Designing a minibinder against Photosystem II extrinsic protein V

This site on Photosystem II extrinsic protein V from Gloeobacter violaceus posed a mixed chemical problem. Nonpolar side chains lay among charges, amides and long stretches of loop, so a binder had to cover greasy surface without stranding the polar groups beside it.

The target sequence was: DDDRDAAALKDKYVTVNLGVRGPVDLPADGVGNLQTFSPQQIYAGKKLFESNCQNCHVGGTTTPNPKVSLALAKLQGATPPRDNIQSLVQYMRLPMSYDGSEETFNCRKSDWIEDDEAQNLAAFILRASQKARGWGTARLEANQDSMTTAPP

The starting 69-residue minibinder was: MIDYEKKPDYEEFKKFRPRFIYKLYQVNLKIMGGTDVDFATFFKRSTEAYKPVMLKYFYEQFLKWKAQQ

Predicted structure:
């Protein structure tokens, strides 16, 4: 409804880093079905991530709990596995511990995101976990060198 | 709930936060490329949203940094 649709194919992160120059298939669920996403949907997910997630999920990490980042291996190792759209959307609605045994910290209200937006956000996270170099693996520790640069 | 303002090292912690949050912002720029979110917005979100969890995280990083001094 603005310039976002045109912007998706001009965004080098989407087209180059994520390799999304046309529709891509992503795991829809844990049983082998696929779901197709357009570059516009992936771009919309990226914008939602920037607005809602990246303060804690810095570069795909999870700063309050670095053990459970958004790296693909960590998504795959969750119980149940979260490396599919359905599981990621479910997690956004009701966050669960990594072993799946109990509810955990919920950073948002249950109704904070529309269903199609949650799908696009999940698609971005999953695609970034598959394709973005460095996603979920940064070491975010304070040290002398990193603390000498003054903020603008 | 911990009241970080009553800690004896609070003033040092307050000076540490913007520098560390700027480091986090730079990591996001590097890993995700450019973003429409400027540092002022990122900083505000980092200090206002999820306050108990993020304050604990920032304070833990402050203590780690301080121990290296």
């Amino acid at each position: 409804d603005d310039d976002r649709d045109a912007a998706a194919l001009k965004d080098k992160y989407v087209t180059v880093n994520l390799g999304v120059r046309g529709p891509v298939d992503l795991p829809a669920d844990g049983v082998g079905n696929l779901q197709t996403f357009s570059p516009q949907q992936i771009y919309a997910g990226k914008k939602l991530f920037e607005s809602n997630c990246q303060n804690c999920h810095v570069g795909g990490t999870t700063t309050p709990n670095p053990k459970v980042s958004l790296a693909l291996a960590k998504l795959q190792g969750a119980t149940p596995p979260r490396d599919n759209i359905q599981s990621l959307v479910q997690y956004m609605r009701l966050p669960m511990s990594y072993d799946g045994s109990e509810e955990t910290f919920n950073c948002r209200k249950s109704d904070w995101i529309e269903d199609d937006e949650a799908q696009n956000l999940a698609a971005f996270i999953l695609r970034a976990s598959q394709k973005a170099r460095g996603w979920g693996t940064a070491r975010l520790e304070a040290n002398q060198d990193s603390m000498t640069t003054a903020p603008p | 709930m911990i009241d970080y303002e009553k800690k004896p090292d609070y003033e040092e912690f307050k000076k540490f936060r913007p520098r560390f949050i700027y480091k986090l912002y730079q990591v996001n720029l590097k890993i995700m490329g450019g973003t429409d979110v400027d540092f002022a917005t990122f900083f505000k979100r980092s200090t206002e949203a999820y306050k108990p969890v993020m304050l604990k995280y920032f304070y833990e990083q402050f203590l780690k940094w301080k121990a290296q001094q």

Every structure and binding outcome described here came from computation, not experiment.

The binder used two helices and their connecting loop. Helix 1 stretched from the target's C-terminal tail, past V58 and L140, to the aromatic residues F49, F124 and W135. The loop met target K47 and E50, while helix 2 lay against target N55, P64 and N143. Each candidate was made from the incumbent, the best design so far, and compared with it. Substitutions always refer to the binder.

Candidate 1 carried Y57F, and predicted binding was essentially unchanged. On helix 2, the tyrosine had rested against target T63 and hydrogen-bonded to the backbone of target L140. Phenylalanine kept the ring contact without the bond, suggesting that the hydroxyl contributed little. The starting design remained the incumbent.

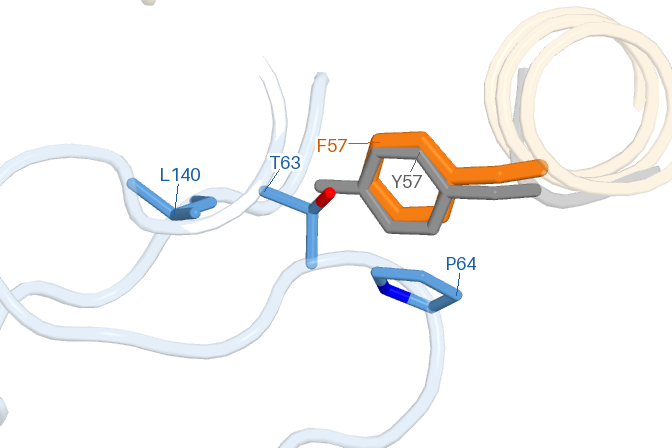
Y57F is shown near target T63, P64 and L140, with the old side chain gray, the new one orange and target residues blue. In every panel, a dashed line is a polar contact in that particular model; the discussion ignores those that don't recur across predictions.

Candidate 2, T35E/Y57F/Q61K/W65A, had far weaker predicted binding. Loop position 35 lost its hydrogen bond to target E50, and position 61 on helix 2 switched backbone partners from target A142 to L140. Alanine only grazed target N143 and M147, which the tryptophan had covered, and the binder shifted. Losing that large ring was a plausible cause, though it was not tested alone.

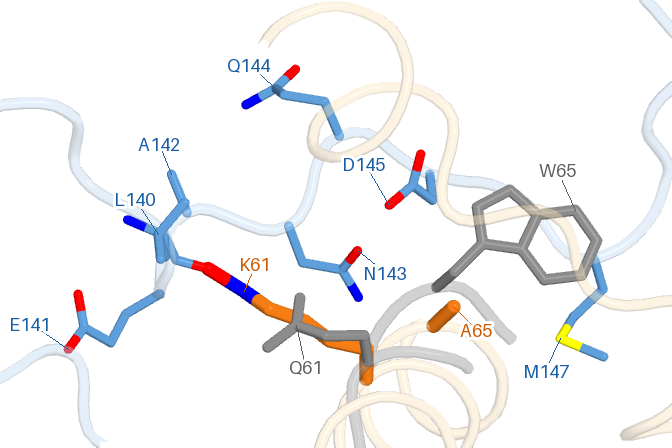
Q61K and W65A appear beside target L140, A142, N143 and M147.

With P18I/R19E/F20R/Q61I, candidate 3 was predicted to bind far more weakly. No reliable placement emerged, so new contacts could not be read. Binder F20 had lain against target L140, A142 and M147, a patch probably ill suited to arginine's charge. Binder R19 and Q61 had also supplied hydrogen bonds to the target backbone, leaving several possible causes.

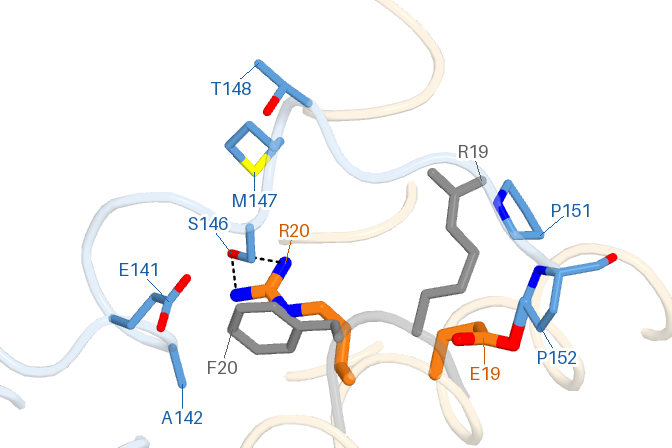
F20R and R19E are drawn with target E141, A142, M147 and T148.

In candidate 4, R45T alone made predicted binding far weaker. The helix 2 arginine had reached across target S51 and N55, whereas threonine hydrogen-bonded to N55. The binder moved, and its F16 left target A142 and M147. Gaining a local hydrogen bond evidently did not offset the wider rearrangement.

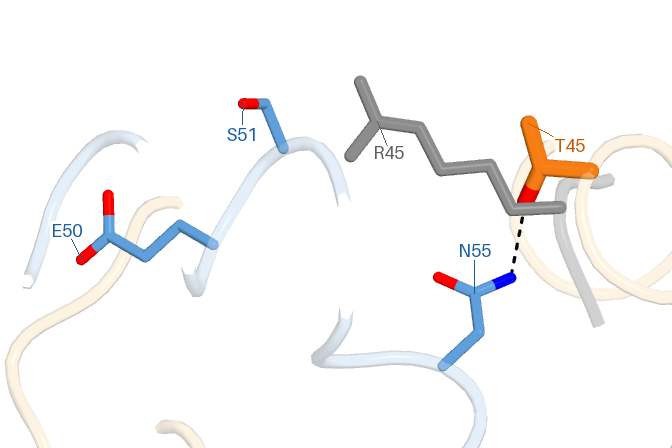
R45T is shown with target E50, S51 and N55.

Candidate 5 combined R45H/V53L, and predicted binding became slightly stronger. Histidine kept contact with target N55, while leucine, further along helix 2, met target P64 and F105 as valine had. Its extra carbon may have covered that nonpolar surface better, but the substitutions were not separated. Elsewhere, binder N28 and T35 gained hydrogen bonds to target Q54, while binder F42 and S46 lost theirs to N55. Both substitutions were carried forward.

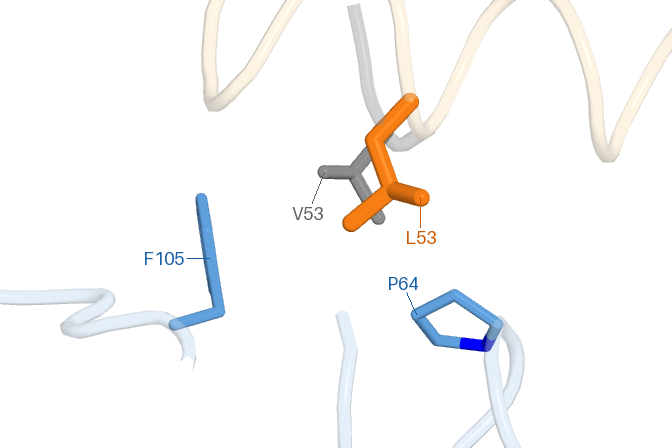
V53L appears next to target P64 and F105.

Candidate 6 introduced K23F, giving slightly stronger predicted binding. Both side chains lay against target L140 and S146 from helix 1, but the ring probably offered the leucine a broader nonpolar face, with no charge to keep hydrated. The hydrogen bonds from binder F42 and S46 to target N55 also returned. This design became the incumbent.

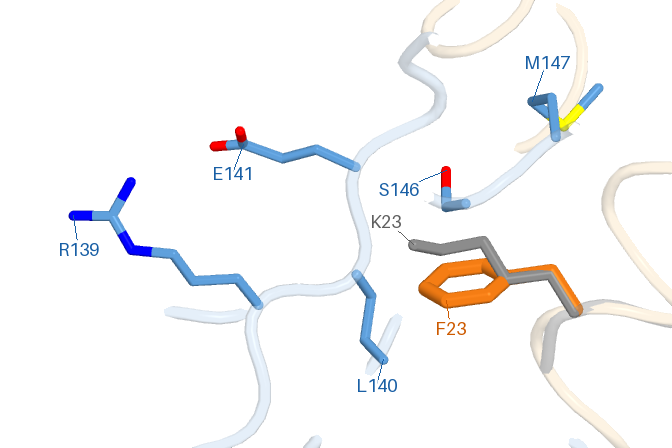
K23F is drawn among target L140, E141, S146 and M147.

For candidate 7, F23N, predicted binding was far weaker. Asparagine still touched target S146 but lost L140, as did binder F20. A small polar amide seemed unable to sustain this hydrophobic cluster.

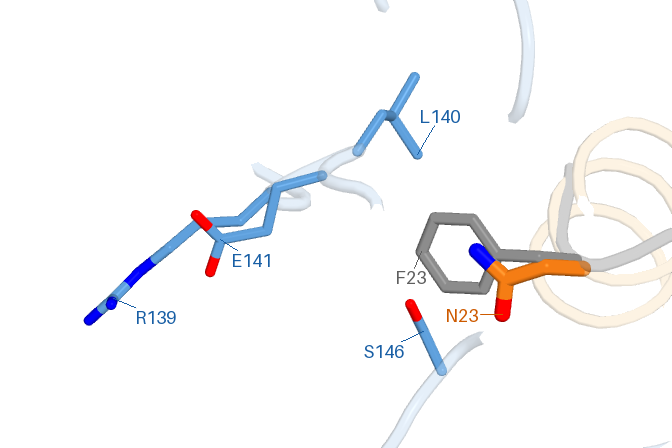
F23N is shown beside target R139, L140, E141 and S146.

K30E, in candidate 8, left predicted binding about the same. Neither side chain made a lasting target contact from this helix 1 position, which probably explained why reversing the charge mattered so little. The incumbent kept its lysine.

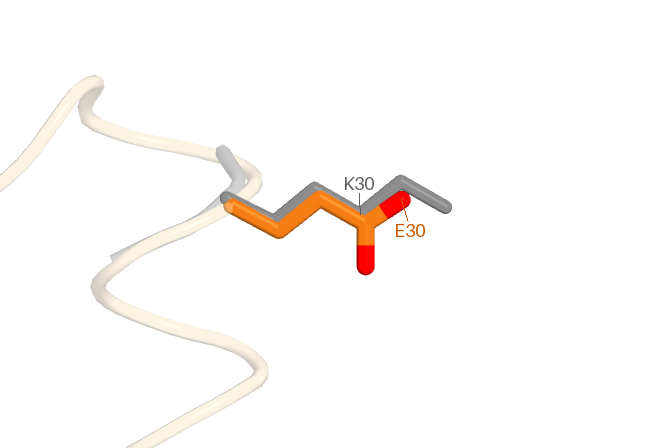
K30E appears with no target residue near enough to draw.

Candidate 9, R19I/F23Q/V27M/T35R, showed far weaker predicted binding. Its placement was too uncertain to interpret. The substitutions replaced binder F23 and V27, both neighbours of target L140, along with the hydrogen-bonding partners of target M147, E50 and Q54. Any of these changes could have contributed.

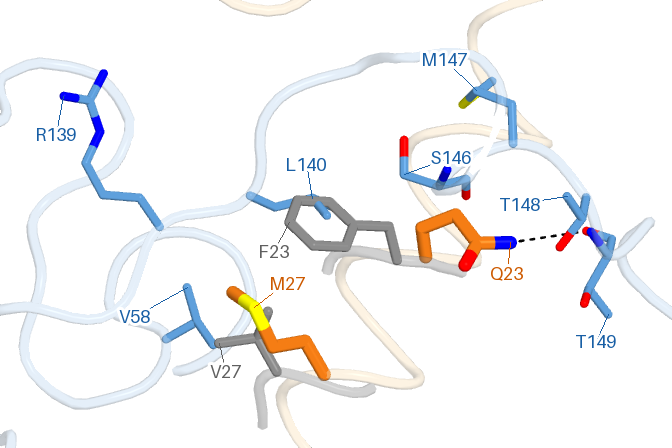
F23Q and V27M are drawn with target V58, L140 and S146.

Candidate 10 carried F23L and was predicted to bind far more weakly. Like asparagine, leucine retained target S146 but lost L140. Being nonpolar was therefore not enough. Since even lysine had touched L140 and fared only slightly worse than phenylalanine, reach and shape seemed to matter most.

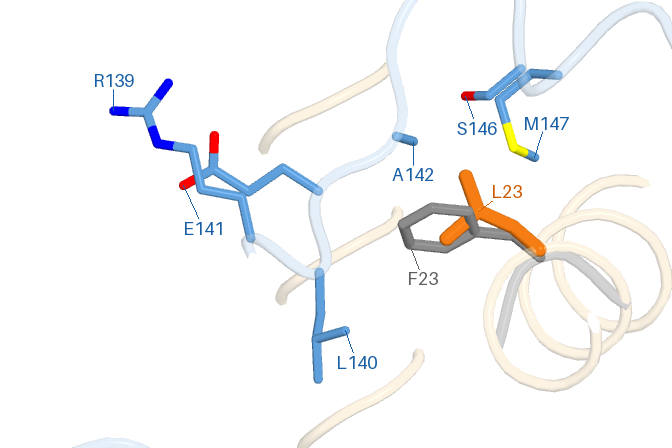
F23L is shown among target L140, E141, S146 and M147.

With M32I in candidate 11, predicted binding weakened. At the end of helix 1, methionine had nestled among target F49, F124 and W135. Isoleucine kept F49 and W135 and added target Q54, but lost F124. Its shorter chain, branched close to the backbone, probably fitted this aromatic pocket less deeply.

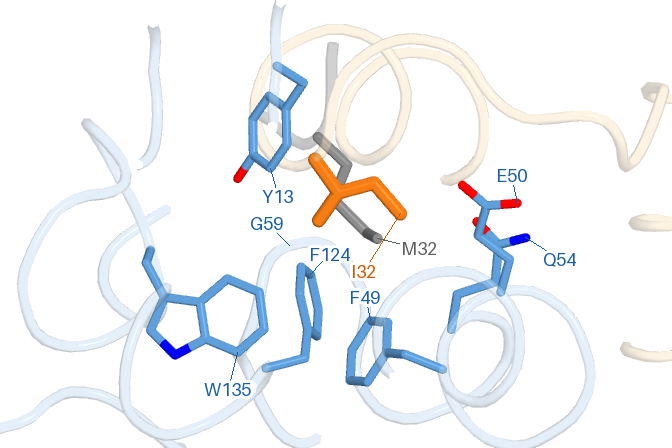
M32I appears with target F49, Q54, F124 and W135.

Candidate 12, Y57S, gave weaker predicted binding. Serine still touched target T63 and even added a hydrogen bond to its backbone, although bonds to target N55 and M147 disappeared elsewhere. Set beside the neutral Y57F result, this suggested that the ring's bulk mattered more than a hydroxyl.

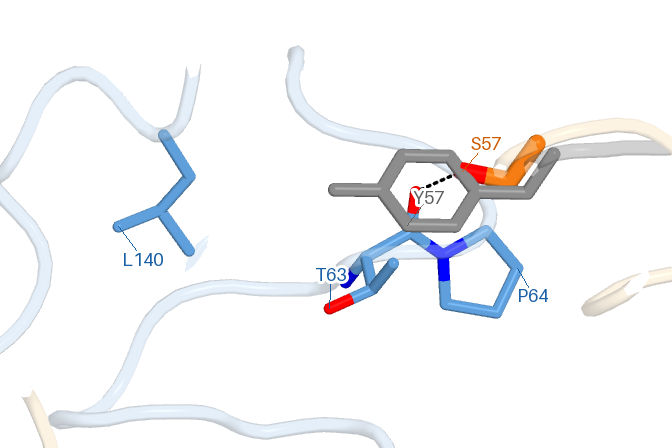
Y57S is drawn near target T63, P64 and L140.

Candidate 13 paired V27Q/Q68K, and predicted binding was far weaker. On helix 1, valine had bridged target V58 and L140, but glutamine kept only L140 and brought an amide into a nonpolar patch. Near the end of helix 2, lysine traded a hydrogen bond with the backbone of target A142 for a salt bridge with E141. V27Q seemed the likelier liability, though it was not isolated.

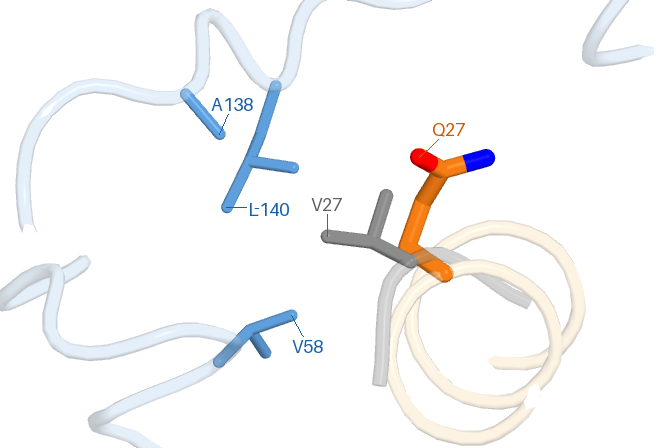
V27Q is shown with target V58, A138 and L140.

Candidate 14, R19S/F23Q/N28S/M54L, was predicted to bind far more weakly. No dependable model of the complex resulted. Binder N28 had hydrogen-bonded from helix 1 to the backbones of target Q54 and G59, a span that serine would probably struggle to bridge. The simultaneous changes facing target M147, L140 and C56 prevented assigning blame.

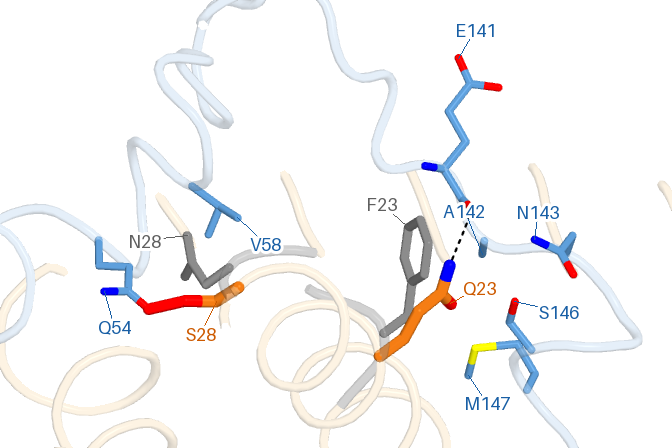
N28S and F23Q appear with target Q54, V58, E141 and S146.

For candidate 15, M32L/H45R/Y57F/Q68K, predicted binding was stronger. Leucine retained target F49, F124 and W135, added Q54, and hydrogen-bonded through its backbone to target K46. Binder F57 stayed against target T63, while binder R45 and K68 made only glancing contact. Binder R19 also gained a hydrogen bond to the backbone of target T148. The pocket fit offered one explanation, but credit belonged to the whole set, which passed into the new incumbent.

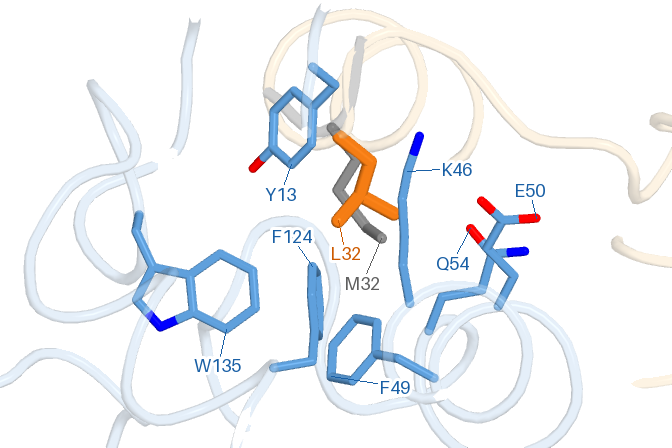
M32L is drawn among target K46, F49, Q54, F124 and W135.

In candidate 16, F23Y/V27Q/L53V/K68Q made predicted binding far weaker. Tyrosine preserved the contacts with target L140 and S146, and binder Q68 touched target N143. However, binder Q27 lost target V58, and binder V53 lost target F105. As in candidate 13, binder F20 also parted from L140, adding to the suspicion that V27Q disturbed this patch.

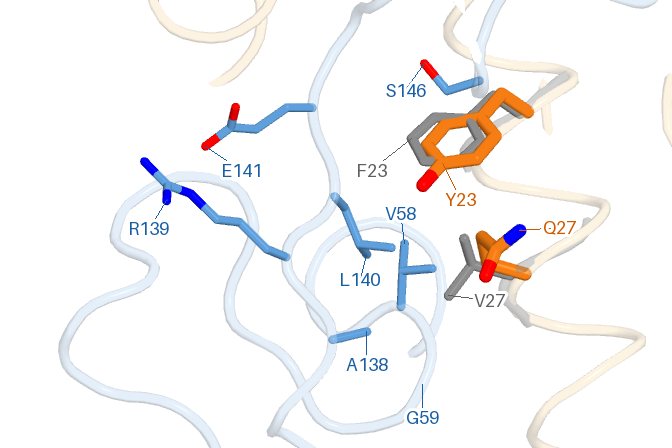
F23Y and V27Q are shown near target V58, L140 and S146.

Candidate 17, L32M/T35S, had weaker predicted binding. Methionine kept the aromatic pocket but gave up target K46 and Q54. Serine, despite retaining a hydroxyl, lost threonine's hydrogen bonds to target E50 and Q54, perhaps because the missing methyl group had helped orient it. Either substitution could have been responsible.

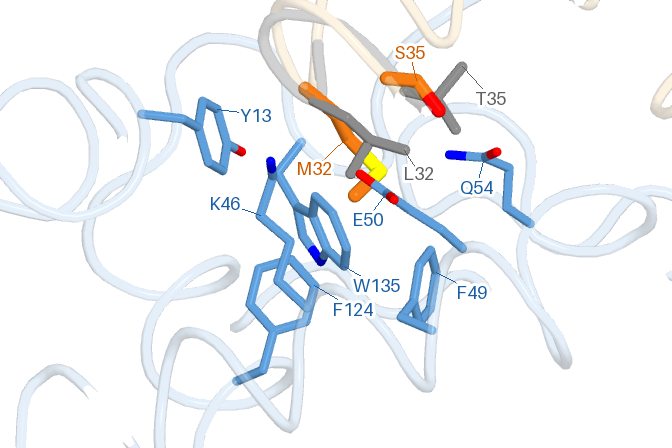
L32M and T35S appear with target K46, F49, E50, Q54 and W135.

The best design overall was candidate 15, with far stronger predicted binding than the start and a confidently modelled interface. It carried K23F/M32L/V53L/Y57F/Q68K, position 45 having returned to arginine.

Its sequence was: MIDYEKKPDYEEFKKFRPRFIYFLYQVNLKILGGTDVDFATFFKRSTEAYKPLMLKFFYEQFLKWKAKQ

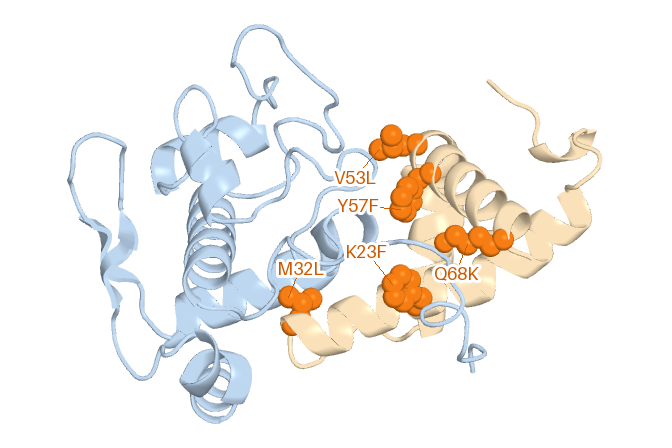
The whole final complex shows the target in pale blue and the binder in pale orange, with side chains that differ from the start as orange spheres.

Taken together, the predictions favored nonpolar cover for target V58 and L140, supplied by binder F20, F23, L24 and V27. Position 23 needed to reach L140, and phenylalanine served best. At position 32, the favored design placed leucine against target F49, F124 and W135. Around these patches it kept hydrogen bonds from binder R19, N28 and T35, while helix 2 offered leucine at 53, an aromatic ring at 57 and tryptophan at 65. Several of these preferences rested only on contacts or grouped substitutions.

The predictions disfavored asparagine or leucine at 23, isoleucine at 32, threonine at 45 and serine at 57, and, less certainly, polar side chains at 20 and 27. A new hydrogen bond or salt bridge did not rescue candidates that had given up well-fitted packing.